The target is a DUF3024 domain-containing protein from Desulfuromonadia, possibly a single domain of it, and the binder is a nanobody. No binding was measured; every structure and effect described here comes from computational prediction.

Target sequence: MALPELVKRSVETKLQRYCEQKVPSDVPLRILYTLRGNSVTIIESRPHYCENDRWVEVPVAQFRFSPEQRLWSLYWADRNLRWHPYEGLDPDPKIETLLQEIDRDPTCIFWG

Starting nanobody: EVQLVESGGGLVQAGGSLRLSCVASGINFRPYPMAWYRQPPGNERDWVATIIRDFTYYADSVKGRFTVSRDNAKNTLYLQMNSLEPEDTATYYCWDFKYNIWGQGTLVTVSS

Computed backbone of the complex, before any changes:
Amino acid sequence: MALPELVKRSVETKLQRYCEQKVPSDVPLRILYTLRGNSVTIIESRPHYCENDRWVEVPVAQFRFSPEQRLWSLYWADRNLRWHPYEGLDPDPKIETLLQEIDRDPTCIFWG
Amino acid sequence: EVQLVESGGGLVQAGGSLRLSCVASGINFRPYPMAWYRQPPGNERDWVATIIRDFTYYADSVKGRFTVSRDNAKNTLYLQMNSLEPEDTATYYCWDFKYNIWGQGTLVTVSS
């Protein structure tokens, strides 16, 4: 099991709050997360431009937890959906630091 | 301080056209998701149109009549409204994803 249960519950609470507060509820844009093992993926979900009733999910950011270091590392996805380390922020013990960085998006690499 | 200012509203006859503008001021305007909403008198705010990068999305009630666009060099979001109907009467607001802020609104009145 990748995350300790207390850490997992805390992370899920913070991620749920972040995603719910990011956009108005009725815009056709949803911000979601997935948690798999030690990795959190932030996802932009929106309608497909050609297929009216189909929603697409686009990975925006990934947070990877190192159990050994107890640090979260931030990753960005290139146009081929390959993950790369984000160089604008060092690994950090608090997931909130990563959420703040993607929200600020100083390089426009996450949402731009 | 980042602000959004809508303009271009007014009184127009049914079948007419208006173009709304939403100018962002303050810090950097980037090609983040932006949207138009409207609040008919005595009703709740309804979603109208969204632009995400180069993709545009519309509420069913305005498809084919309204066009959302933007000019990032001018920090301006536009809503071209054609074939206006009395039910389009509302205060129109723009919304910005980056700062999660709303403008003050511009009133559109469509008379029969």

The target's site combines a largely nonpolar stretch from Q21 to I31, a strand carrying E44, R46 and P47, and the C-terminal segment around W111. Numbering is sequential along each chain, not by antibody convention. All mutations are in the binder, and each variant is compared with the baseline, the best design so far.

Problem: Y32 in CDR1 hydrogen-bonds to target D105 and lies against W111 and G112. What does Y32R do?

Solution: The predicted effect is negative. The variant cannot be placed reliably on the target, so its contacts are unknown. A flexible, charged chain may be a poor substitute for a ring beside W111.

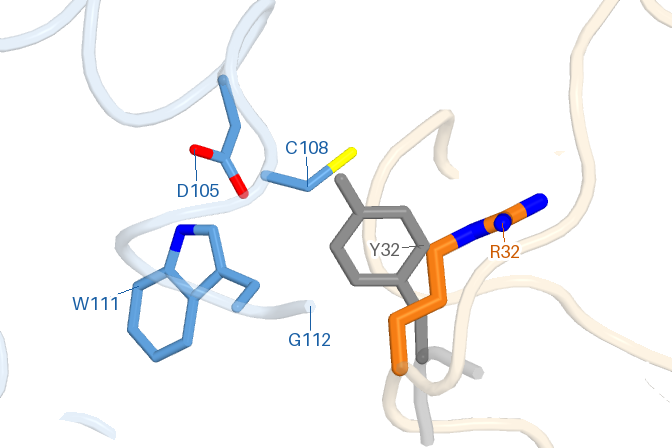
Y32R with target D105, C108, W111 and G112, showing the old side chain in gray, the new one in orange and target residues in blue. Throughout, dashed lines are the polar contacts of just the one model drawn; the description keeps to bonds found in a majority of the models.

Problem: P33 in CDR1 rests against target L29. What follows from P33A?

Solution: The predicted effect is strongly positive, and this becomes the baseline. Alanine only grazes L29, but binder Y32 trades its hydrogen bonds with target D105 for one with E44, and framework Y37 reaches target P24. Removing the rigid proline probably lets the loop settle differently.

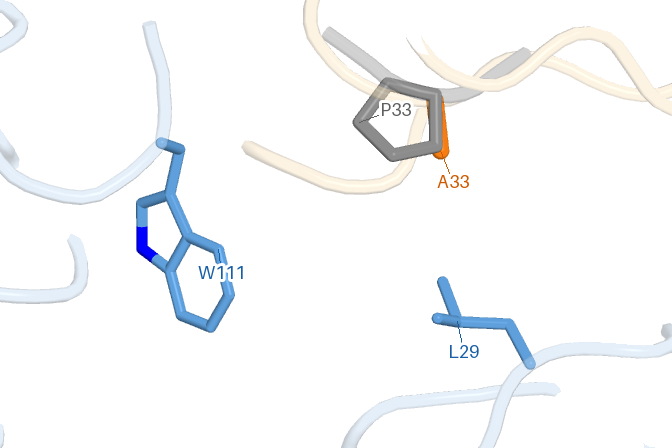
P33A with target L29 and W111.

Problem: F55 in CDR2 lies against target R46 and Y49. How does F55E fare?

Solution: The predicted effect is neutral, and the baseline stays. Glutamate forms a salt bridge with R46, while the Y49 contact and binder Y57's hydrogen bond to target P47 disappear. The gain and losses may cancel.

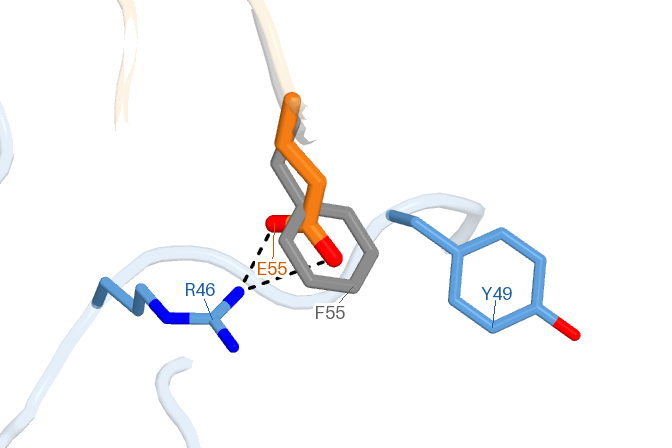
F55E with target R46 and Y49.

Problem: Y57 in CDR2 touches target P28 and P47 and hydrogen-bonds to the P47 backbone. What happens with Y57L?

Solution: A large negative effect is predicted. Leucine still touches both prolines but cannot make the hydrogen bond, and binder T50, I52 and F55 lose some packing. Nonpolar contact alone seems insufficient here.

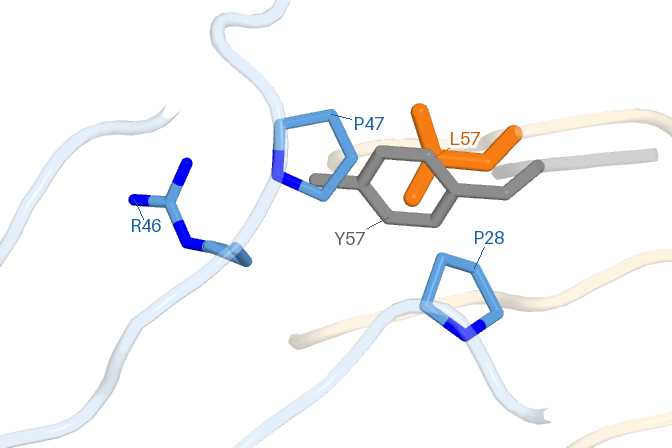
Y57L with target P28, R46 and P47.

Problem: What if the same tyrosine, with its proline contacts and hydrogen bond, is replaced by a polar residue in Y57Q?

Solution: Here too the predicted effect is strongly negative. Glutamine touches both prolines, yet its amide does not recover the hydrogen bond. Tyrosine's ring probably both fits against the prolines and holds the hydroxyl in position.

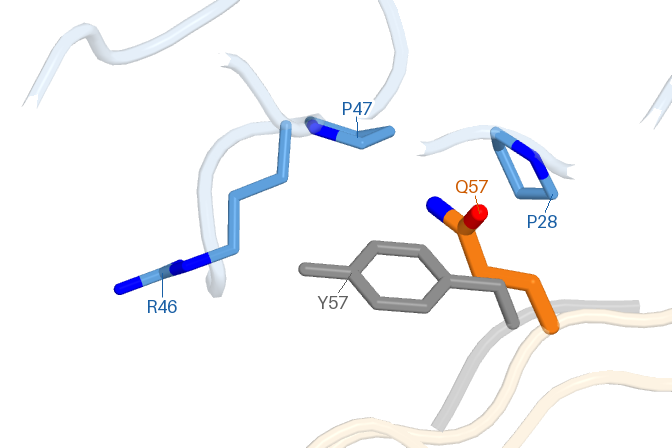
Y57Q with target P28, R46 and P47.

Problem: In the baseline, Y32 contacts target W111 and hydrogen-bonds to E44. What comes of Y32L?

Solution: The predicted effect is negative, and large. Leucine touches both residues and its backbone bonds to that of W111, but the E44 hydrogen bond is gone and framework contacts around target V27 shift. The position appears to need a polar group as well as bulk.

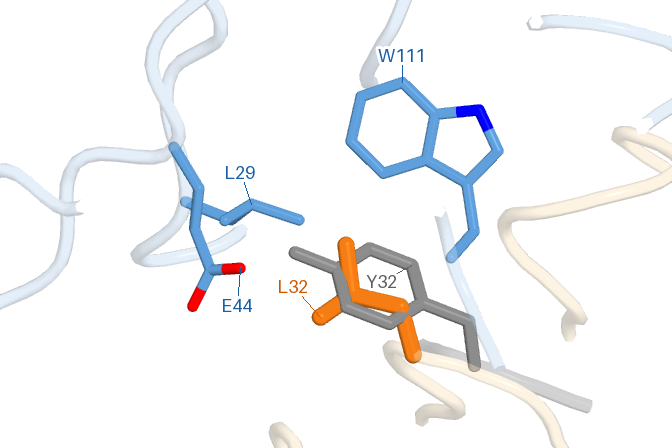
Y32L with target L29, E44 and W111.

Problem: In CDR3, W95 covers target V23 and P24, while F97 nestles among K22, V23, L29, I31 and W111. What does W95V/F97I do?

Solution: The pair has a strongly negative predicted effect. Valine makes no lasting contact, and isoleucine reaches only V23 and V27. Smaller, branched side chains probably leave this hydrophobic surface underfilled, though the variant cannot apportion the loss between them.

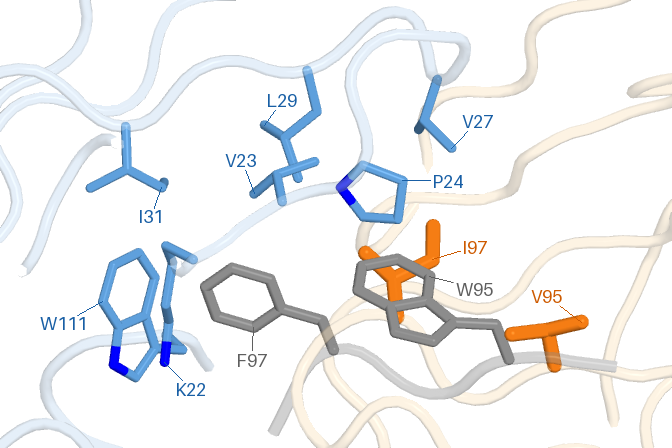
W95V/F97I with target K22, V23, P24, V27, L29, I31 and W111.

Problem: What happens when only F97, in that same hydrophobic cluster, is changed by F97L?

Solution: The predicted effect is again strongly negative. Leucine keeps K22 and V23 but loses L29, I31 and W111. Phenylalanine's broad ring seems necessary to span the cluster.

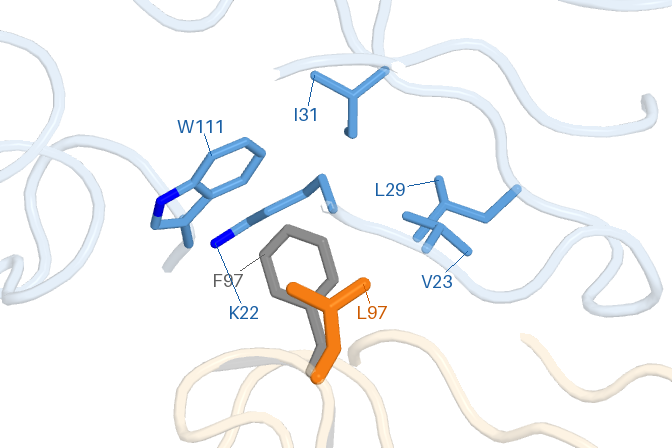
F97L with target K22, V23, L29, I31 and W111.

Problem: And if only W95, which covers target V23 and P24, is changed by W95I?

Solution: This gives a negative predicted effect, milder than that of F97L. Like valine, isoleucine has no stable hold on the target, and contacts that appear elsewhere do not compensate. Tryptophan's reach is probably what matters.

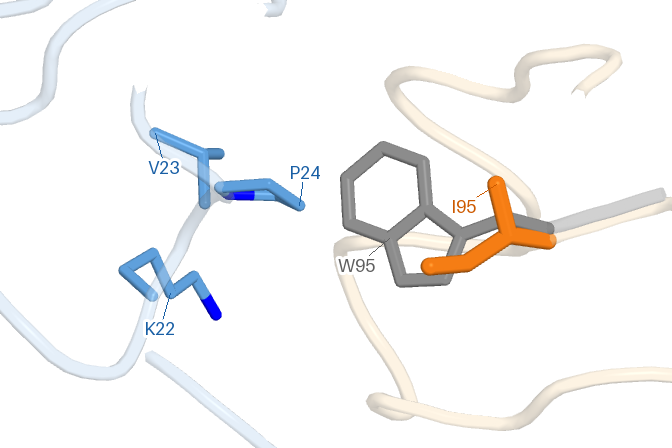
W95I with target K22, V23 and P24.

Problem: Back in CDR2, F55 still contacts target R46 and Y49. What is the result of F55L?

Solution: The predicted effect is positive, so L55 joins A33 in the baseline. Leucine lies against R46 alone. As with glutamate, Y49 seems dispensable, but the contacts do not explain why leucine comes out ahead.

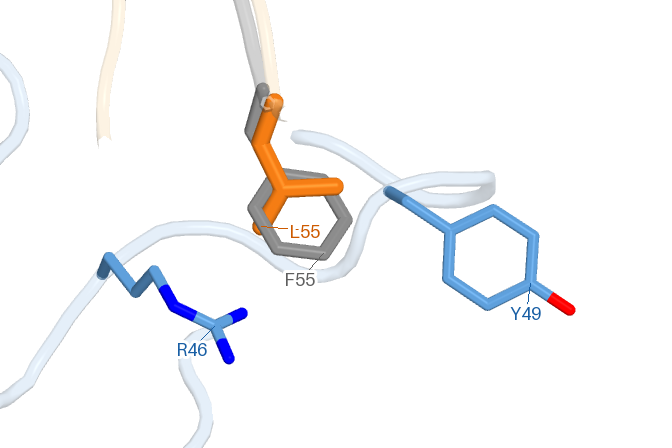
F55L with target R46 and Y49.

Problem: Y32 now touches target L29, E44 and W111, still hydrogen-bonding to E44. How does Y32H compare?

Solution: For histidine the predicted effect is negative. It keeps the E44 hydrogen bond and adds one to the W111 backbone, but misses L29. Together with arginine and leucine, this suggests that the position wants both a large ring and a hydrogen-bond donor.

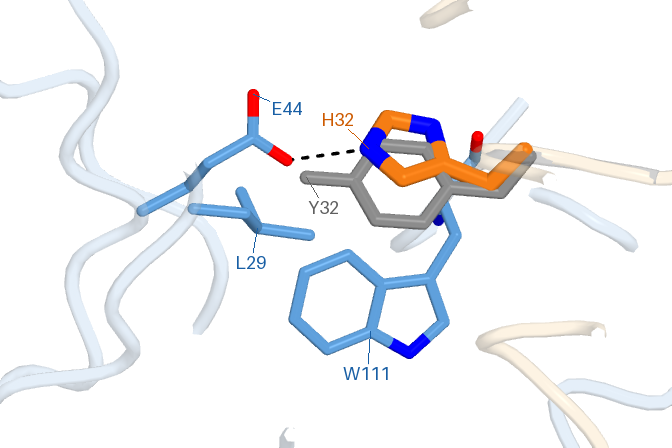
Y32H with target L29, E44 and W111.

Problem: P31 in CDR1 has no persistent target contact, and N100 in CDR3 only brushes target Q21. What does P31S/N100Q do?

Solution: A positive effect is predicted, and both mutations enter the baseline. S31 also stays off the target, while Q100 lies against K22 and hydrogen-bonds to its backbone, although binder K98 loses a salt bridge with target D105. Glutamine's extra length may help, as may a freer CDR1; their shares are not separated here.

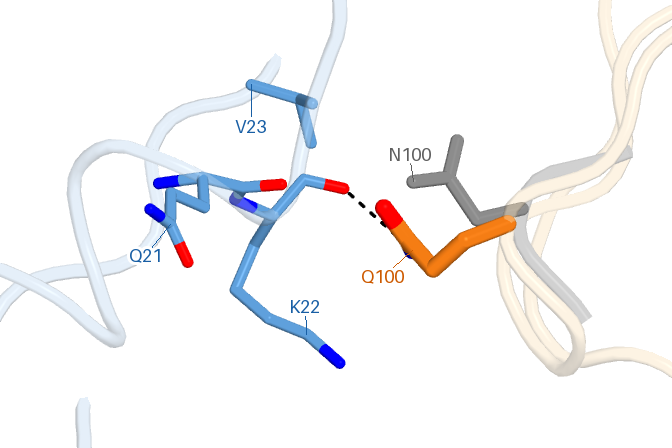
N100Q with target Q21, K22 and V23.

Problem: L55 touches target R46, and Q100 bonds to the backbone of target K22. What happens with L55F/Q100N, which restores both starting residues and keeps S31?

Solution: The predicted effect is negative. Phenylalanine regains Y49, while asparagine loses K22 and only skims Q21. This agrees with the earlier preference for L55 and is compatible with a benefit from Q100, without isolating either.

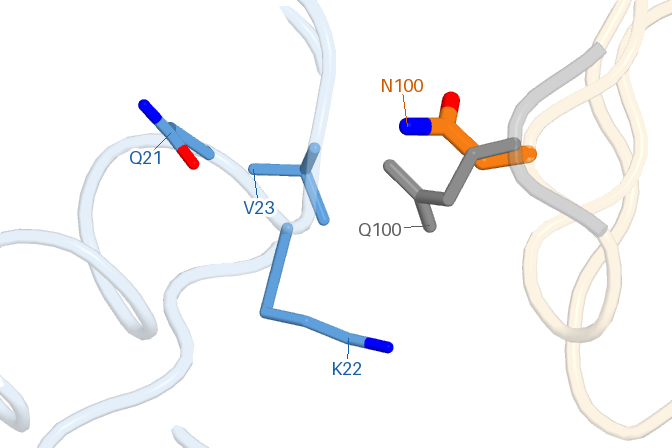
Q100N with target Q21, K22 and V23.

Problem: Y57 still touches target P28 and P47 and bonds to the P47 backbone. What about Y57S?

Solution: Its predicted effect is negative. Serine hardly reaches either proline and loses the hydrogen bond, while binder L55 shifts from target R46 to P47. A hydroxyl apparently needs the ring to deliver it. The contacts leave unclear why this loss is milder than with leucine or glutamine.

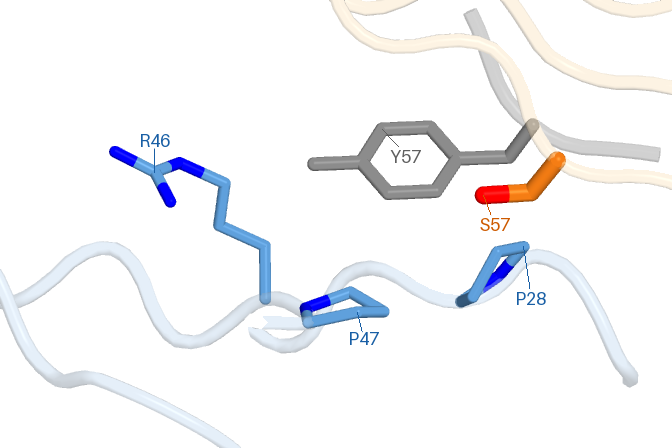
Y57S with target P28, R46 and P47.

Problem: In CDR2, I52 touches target L29 and R46, whereas D54 makes no regular contact. What follows from I52L/D54E?

Solution: Together they have a large negative predicted effect. L52 keeps R46 but loses L29, and E54 stays off the target. Binder Y37 and R53 also lose hydrogen bonds to the backbones of target V27 and W111, respectively. The lost packing points tentatively to position 52.

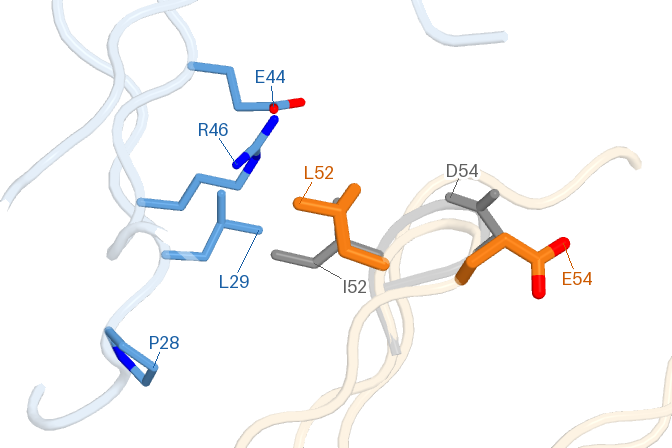
I52L/D54E with target P28, L29, E44 and R46.

Problem: What does I52L do alone, replacing the isoleucine that touches target L29 and R46 while D54 stays?

Solution: The predicted effect is strongly negative, with the same contact changes, so I52L suffices to cause the loss. The two side chains are isomers, which suggests that shape matters: isoleucine's branch near the backbone probably fits against L29.

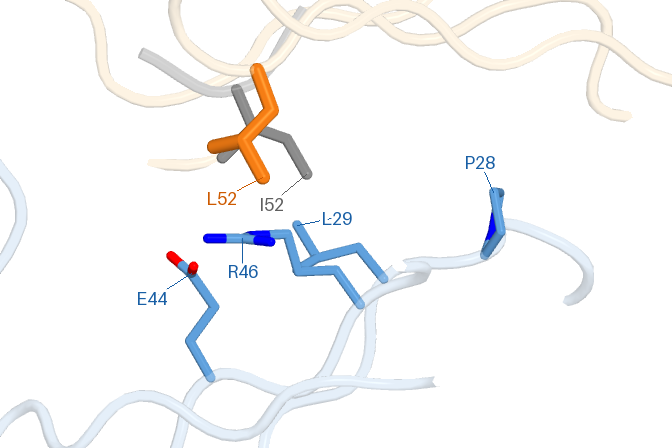
I52L with target P28, L29, E44 and R46.

Problem: A33 in CDR1 makes only a glancing contact with target L29. What does A33F do?

Solution: The predicted effect is negative, and the baseline stands. Phenylalanine contacts L29, E44 and W111, but binder Y32 loses L29 and its hydrogen bond to E44. The new ring probably takes the space that tyrosine occupied.

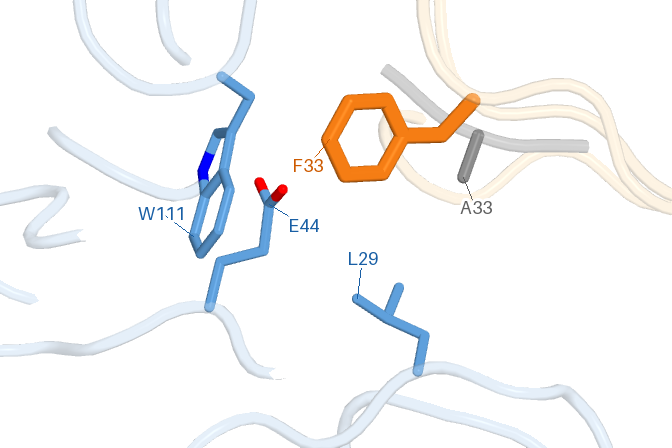
A33F with target L29, E44 and W111.

The best design overall carries P31S/P33A/F55L/N100Q. It is predicted to be far better than the start, and its interface is modelled with confidence.

Final nanobody: EVQLVESGGGLVQAGGSLRLSCVASGINFRSYAMAWYRQPPGNERDWVATIIRDLTYYADSVKGRFTVSRDNAKNTLYLQMNSLEPEDTATYYCWDFKYQIWGQGTLVTVSS

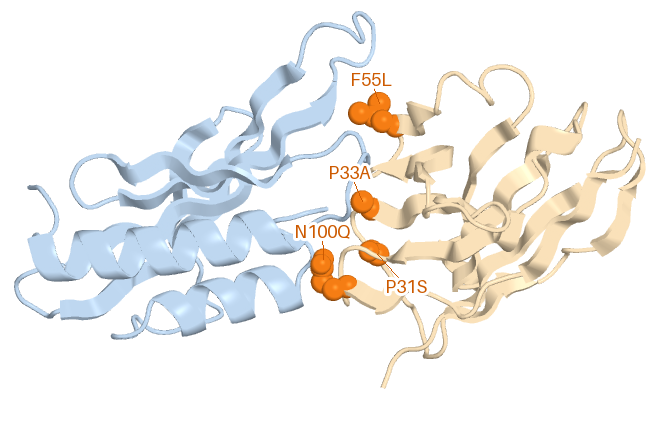
The whole final complex, with the target in pale blue, the binder in pale orange and side chains that differ from the start as orange spheres.

For this target, the predictions favor large aromatic side chains on the hydrophobic surface: binder F97 among target V23, L29, I31 and W111, and binder W95 over target V23 and P24. They favor tyrosine where a ring and a hydrogen bond work together, with binder Y32 reaching target E44 and binder Y57 reaching the backbone of target P47. Binder position 52 prefers isoleucine against target L29, position 33 the small alanine, and position 55 leucine beside target R46. S31 and Q100 are favored as a pair. Binder Y37, W47 and R53 also contact the target, but were never varied.

The predictions argue against shrinking the aromatic residues at binder positions 32, 57, 95 and 97, swapping I52 for leucine, or placing proline or a bulky ring at 33. An added contact offers no predicted gain here when it costs a neighbor its hydrogen bond to the target.